Student: Which surface of this DsrE/DsrF-like family protein from Hyphomicrobiales does the minibinder cover?
Target: MRLRAAVLASLAIAGLWSPGANAAPGDKQFVGIENHDPRSFQRALRAGADFVRGGRGRQFQIILSGRGAILVIPGTSTVQRDMQTLRAPGLKVVACRETMDALSRANRRRVPVIPGATVEKCEGLRNRLTVGGWQYAPGL
Starting binder: MEEFEGLSPGELSEEQREKLLYKMFSAFMDYIYDMAMRAKKGDSSSPSFDIPEFEELFRKYGFDVERFRYAFSLYKDIIKMER

Modelled complex:
Amino acid sequence: MRLRAAVLASLAIAGLWSPGANAAPGDKQFVGIENHDPRSFQRALRAGADFVRGGRGRQFQIILSGRGAILVIPGTSTVQRDMQTLRAPGLKVVACRETMDALSRANRRRVPVIPGATVEKCEGLRNRLTVGGWQYAPGL
Amino acid sequence: MEEFEGLSPGELSEEQREKLLYKMFSAFMDYIYDMAMRAKKGDSSSPSFDIPEFEELFRKYGFDVERFRYAFSLYKDIIKMER
Repeated sequence: MRLRAAVLASLAIAGLWSPGANAAPGDKQFVGIENHDPRSFQRALRAGADFVRGGRGRQFQIILSGRGAILVIPGTSTVQRDMQTLRAPGLKVVACRETMDALSRANRRRVPVIPGATVEKCEGLRNRLTVGGWQYAPGL
Repeated sequence: MEEFEGLSPGELSEEQREKLLYKMFSAFMDYIYDMAMRAKKGDSSSPSFDIPEFEELFRKYGFDVERFRYAFSLYKDIIKMER
């Protein structure tokens, strides 16, 4: 019930800030990848690069969790060349800290990520992105 | 893999070798994942992660077998965490 008033206020505010609409709805997108398949990552990376290049202020985030982490670990990565080739401002590749911490514990040493990837907390991340105006990438 | 048929390991360029290496890693990870999923469903007679065929193939093309074993070890750890 109280959520109805908050939603209506948000819509009204969004309509008034034309110059501040650099990050308009749909200008920030993300996708989660939970498998090792380099083809799924390559498709997401290419789509993300196209997306951020298609409009000023666009941002695209690829979130690697679970088995997806293998894609960005040195020595096991099958996508280092793709990340270098498709690098673009606003395109970000994130490995989940929870996954990397668990791997580091299992291996009794720090397991790093390749250059171009960052390690961030993934717990609650989808909710934080949604509240921040991020949309799950359509068609992915 | 078809584009490399008929070539000996010594006939591959450095770029062709890298491309072949990544294709072999991808095929191996697909195989191991498929076997692990079959084992979870009870469809497999043995959830074996023994990879002598892939090690022999890596050795044939002069790739670093220890890099392959490292990848296998990390991938096994990731699969275990999904239980």

Tutor: Its first and third helices cover the target's H36, a helical patch with R67, I70 and L103, and the loop from I73 to T78. Every structure and outcome here is computed, not measured.

Student: Is R67L+I78Y+E82V tolerated in the binder?

Tutor: No, predicted affinity falls sharply. Originally, binder R67 hydrogen-bonds to the target's G75 backbone, I78 rests against target R67, I70 and L103, and E82 forms a salt bridge with target R67. Two polar links are removed and a bulky ring added, but with no reliable pose, none can be singled out.

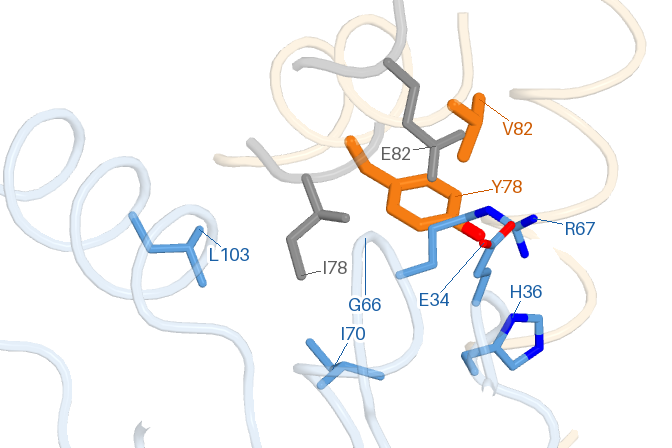
I78Y and E82V, overlaid on the earlier pose near target R67, I70 and L103, with old side chains gray, new ones orange and target residues blue. Only one of the repeated predictions is pictured each time, with dashes for its possible hydrogen bonds; only those that persist from model to model count as bonds in the text.

Student: How does M29S+A71L fare?

Tutor: Far worse, by prediction. Binder M29 lies against target H36 and I70, and A71 against T76. Serine may leave a gap and leucine may crowd the loop, though the variant cannot be placed confidently.

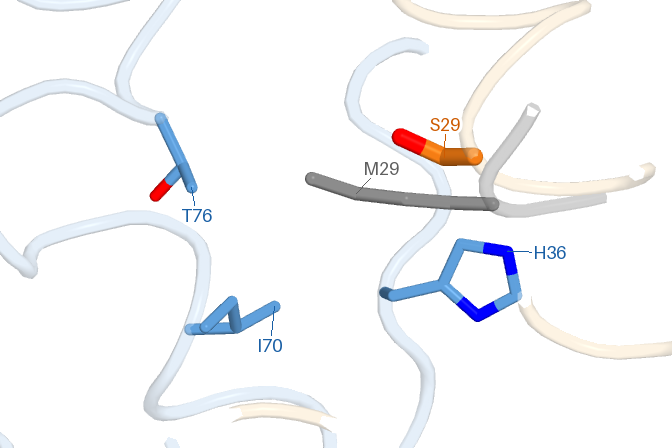
M29S beside target H36, I70 and T76.

Student: Does M29G+D30E+Y75F make a weaker binder?

Tutor: Yes, it is predicted to be weaker. All three original residues touch target H36, with D30 and Y75 hydrogen-bonding to it. Losing methionine's bulk or tyrosine's hydroxyl could matter, but the new pose is uncertain.

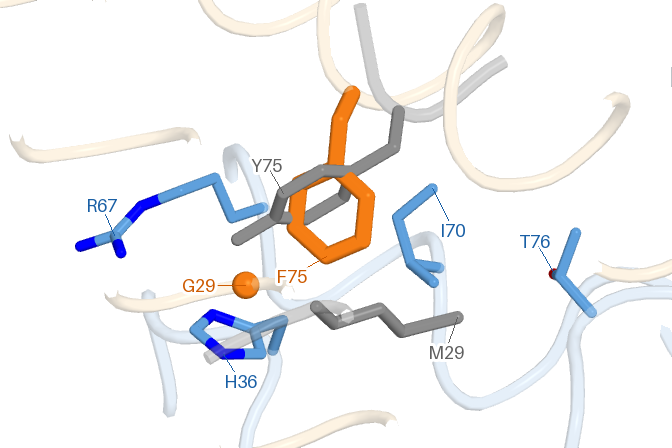
Y75F and M29G near target H36, R67 and I70.

Student: Does Y33R+I78E outperform the starting design?

Tutor: No, it underperforms badly in the predictions. No dependable pose emerges. Arginine replaces a ring lying on target R67, risking repulsion, while glutamate brings charge to the greasy patch at I70 and L103.

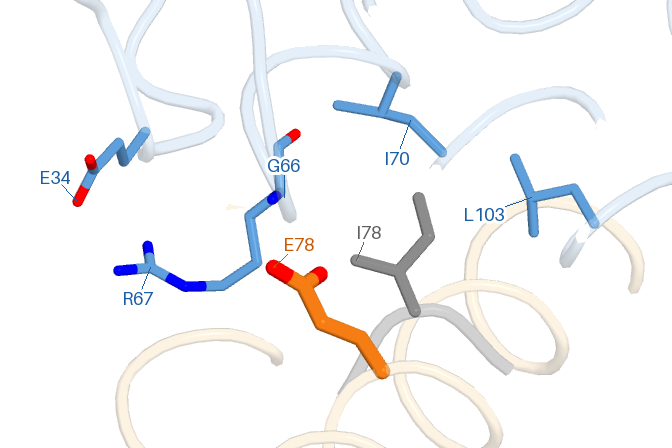
I78E overlaid on the earlier pose, near target R67, I70 and L103.

Student: Is E18D+I78E tolerated?

Tutor: No, much of the predicted affinity is lost, again without a trustworthy pose. Shortening binder E18 may strain its salt bridge to target R81. Two heavy losses share I78E, which casts suspicion on that charge without isolating it.

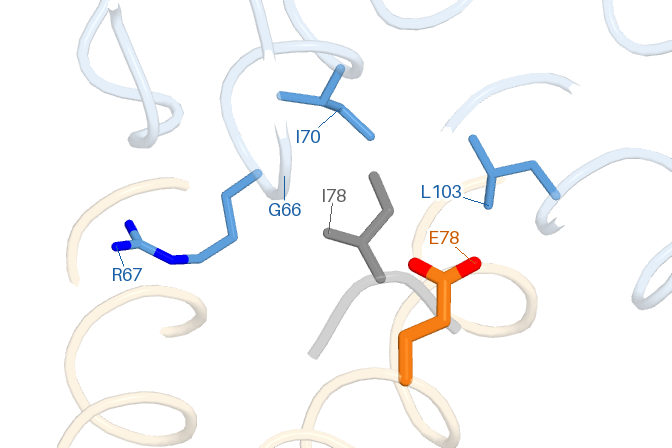
I78E overlaid on the earlier pose, with target G66, R67, I70 and L103.

Student: How does Y22A+D30T compare?

Tutor: It is predicted to fare better, becoming the best design so far. Alanine still touches target T78, and threonine keeps aspartate's hydrogen bonds to H36. Neither the ring nor the charge seems necessary, but these contacts do not explain the gain.

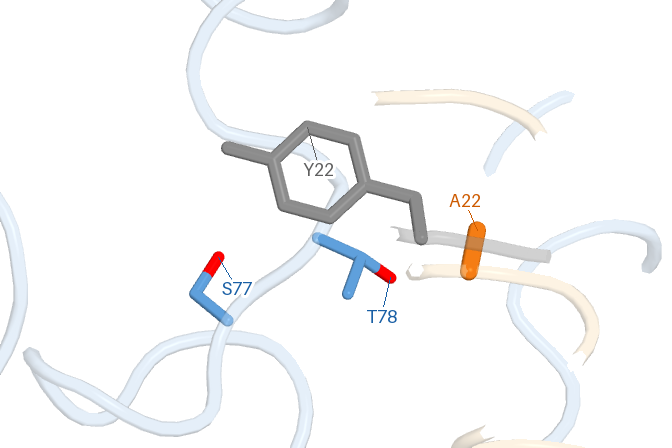
Y22A beside target S77 and T78.

Student: Does adding S26W weaken binding?

Tutor: Yes, in the model. Binder S26 has a backbone hydrogen bond with target H36. Tryptophan gives that up to lie across D37, P38 and R39, while binder D77 picks up target A106. The extra contact apparently fails to compensate.

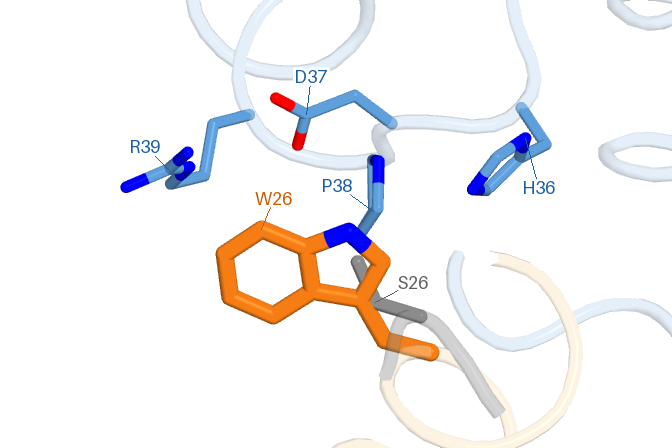
S26W near target H36, D37, P38 and R39.

Student: Does S26E beat the best design so far?

Tutor: No, it is expected to underperform. Glutamate touches target P38 and forms a salt bridge with R39, but loses the H36 bond and approaches the negative D37. Those costs plausibly outweigh the new pairing.

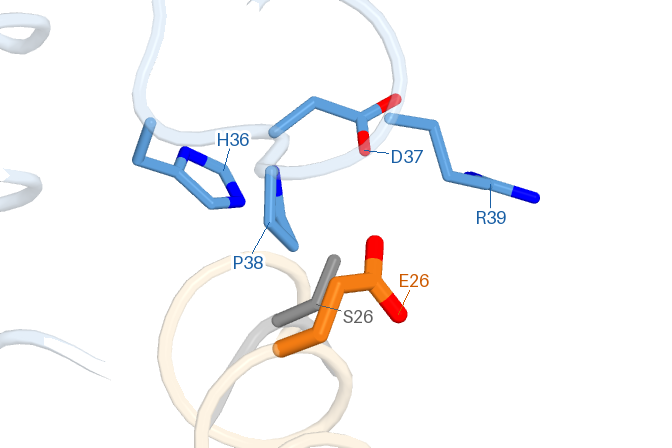
S26E near target H36, D37, P38 and R39.

Student: Is R67K tolerated in the binder?

Tutor: No, predicted affinity drops. Arginine here hydrogen-bonds to the target backbone at G75 and S77, whereas lysine merely touches G75. Binder A22 and M29 also lose contacts, though L74 gains one. Arginine's branched tip seems to offer more than charge.

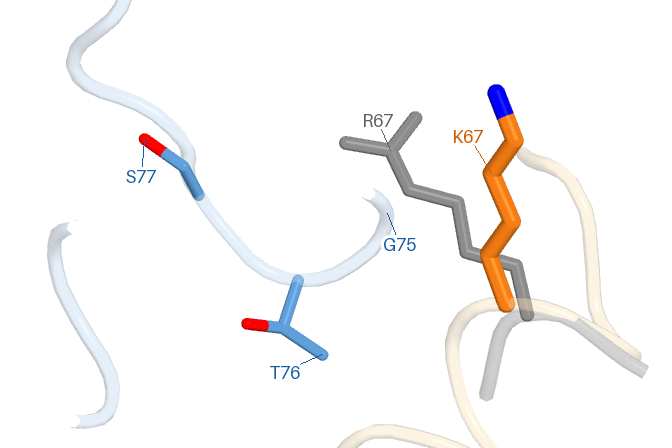
Binder R67K beside target G75, T76 and S77.

Student: How does A22N+F25Y+Y33F fare?

Tutor: Worse, as modelled. Asparagine touches target P38 and hydrogen-bonds to T78, and the two rings keep their partners, T78 and R67. Binder D77 gains target A106, but I78 slips off I70, perhaps trading central packing for peripheral contacts.

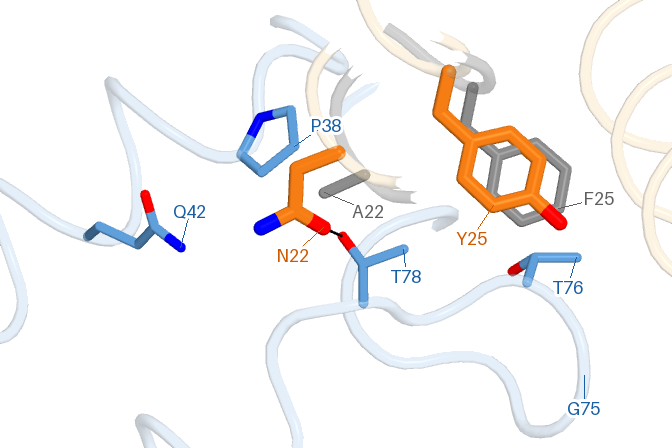
F25Y and A22N near target P38, T76 and T78.

Student: Does F25Y+R67V weaken binding?

Tutor: Yes, greatly, by prediction. Tyrosine adds a hydrogen bond to the target's G75 backbone and contact with T76, but valine cannot make arginine's bonds to that loop. Binder T30 also loses its backbone bond with H36, and Y70 leaves T76. Losing arginine is a plausible cause, though not isolated here.

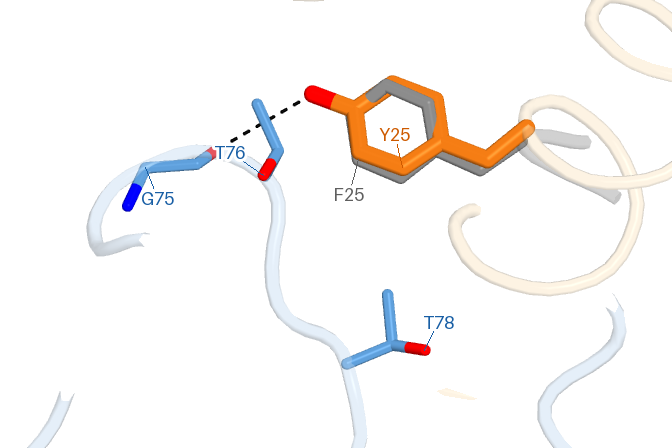
F25Y beside target G75, T76 and T78.

Student: Does I78L outperform the best design so far?

Tutor: Yes, it is predicted to, and it is carried forward. Leucine gives up target G66 but keeps R67, I70 and L103. Binder F25 gains target T76, L74 reaches V111, and Y75 hydrogen-bonds to target R67. Moving the branch farther from the backbone may let the helices settle more snugly.

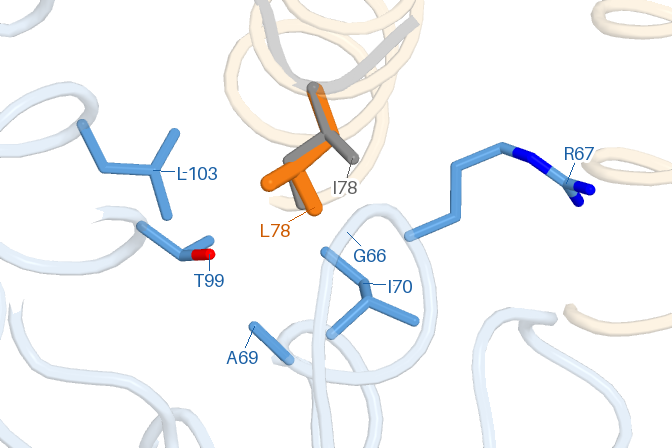
I78L among target G66, R67, I70 and L103.

Student: Is F25V+R67K tolerated?

Tutor: No, computed affinity declines. Phenylalanine covers target T76 and T78, whereas valine only grazes T76. Lysine makes no lasting contact, and binder Y70 leaves T76. Both swaps appear to loosen the hold on this loop.

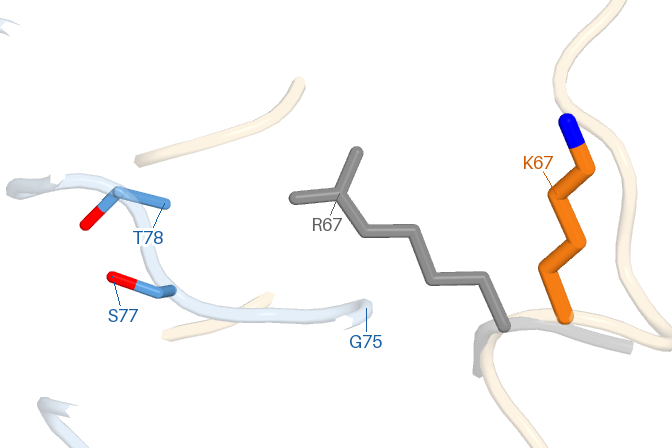
Binder R67K near target G75, S77 and T78.

Student: How does L21Q+Y75T+M81H fare?

Tutor: Far worse in the predictions, with no credible pose. Binder L21 only brushes target T78, but Y75 spans H36, R67 and I70, and M81 covers A102 and L103. A short threonine and a more polar histidine probably serve those surfaces poorly.

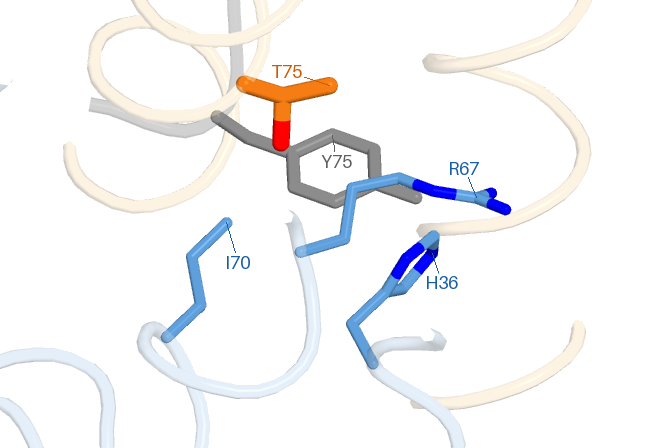
Y75T near target H36, R67 and I70.

Student: Does M29F+Y33D+F68L make a weaker binder?

Tutor: No, a stronger one by prediction, and it becomes the best design so far. F29 keeps methionine's contacts with target H36 and I70, and D33 replaces ring packing with a salt bridge to target R67. Position 68 makes no steady contact either way. Binder S26, R67 and Y70 lose links to H36, S77 and T76, respectively. The salt bridge or the larger ring at 29 may compensate, but their effects cannot be separated.

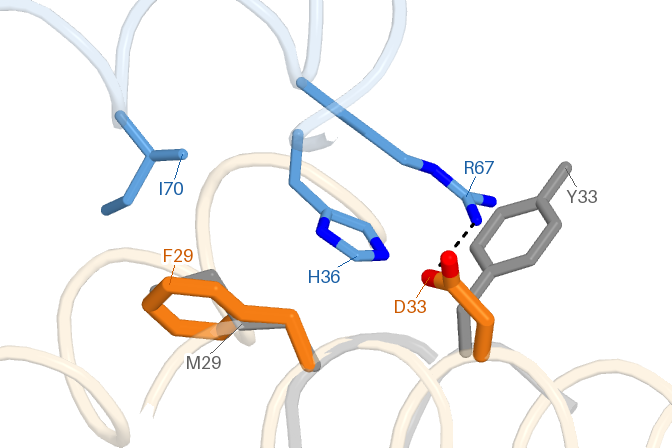
M29F and Y33D beside target H36, R67 and I70.

Student: Does S26N+E55I outperform that design?

Tutor: No, predicted performance is on par, so neither swap is kept. Serine now scarcely reaches target H36, while asparagine hydrogen-bonds to it and touches P38. Binder T30 and D33 gain bonds to H36, but E18 loses packing on R81. Position 55 stays off the interface.

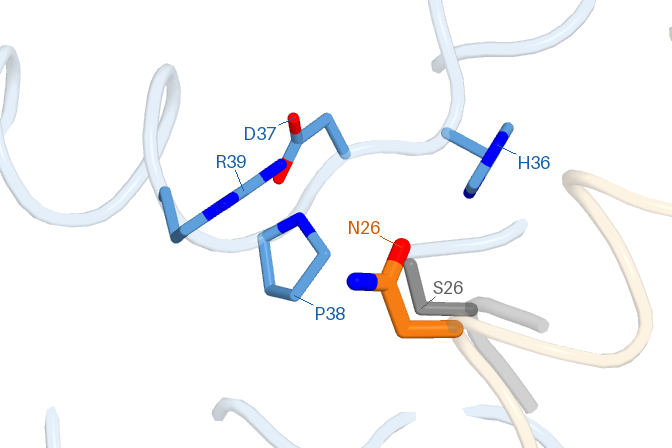
S26N near target H36, D37 and P38.

Student: Is L21Q+S26N+D77T tolerated?

Tutor: Yes, with predicted affinity about unchanged, so the best design so far stands. Asparagine again bonds to target H36, and T77 adds L103 to its A106 contact. However, binder Q21 and F25 leave target T78, and binder R67 loses its G75 bond. Gains and losses may cancel.

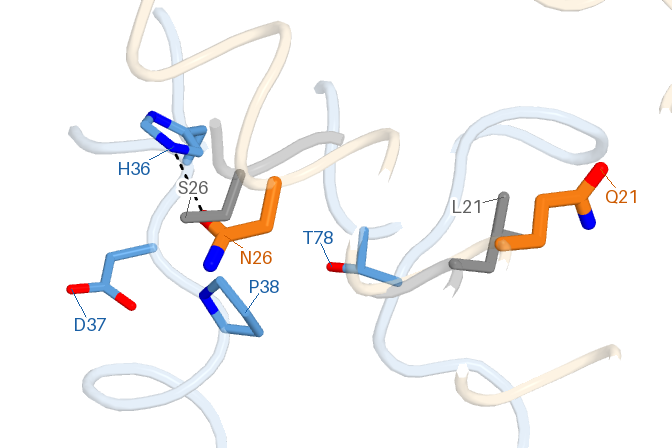
S26N and L21Q near target H36, P38 and T78.

Student: Which design is best overall?

Tutor: The one carrying Y22A+M29F+D30T+Y33D+F68L+I78L, predicted to bind far better than the start, with a confidently modelled interface.
Final binder: MEEFEGLSPGELSEEQREKLLAKMFSAFFTYIDDMAMRAKKGDSSSPSFDIPEFEELFRKYGFDVERLRYAFSLYKDLIKMER

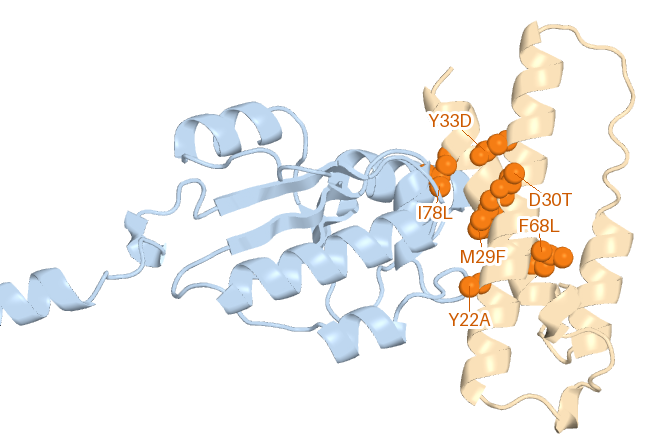
The final complex, with the target pale blue, the binder pale orange and side chains that differ from the start as orange spheres.

Student: What does this target want from a binder?

Tutor: The predictions favor hydrophobic side chains over target I70 and L103, with leucine at binder position 78 supported by F29, Y75 and M81. Around that core, they favor binder D33 and E82 pairing with target R67, and T30 hydrogen-bonding to H36. Along the target's G75 to T78 loop, they favor arginine at binder 67 and phenylalanine at 25, with alanine sufficient at 22.

They disfavor lysine at binder 67 and tryptophan or glutamate at 26, where serine or asparagine fits. Charge at 78 and small side chains at 29 or 75 also look worth avoiding, though that evidence comes only from combined swaps with uncertain poses.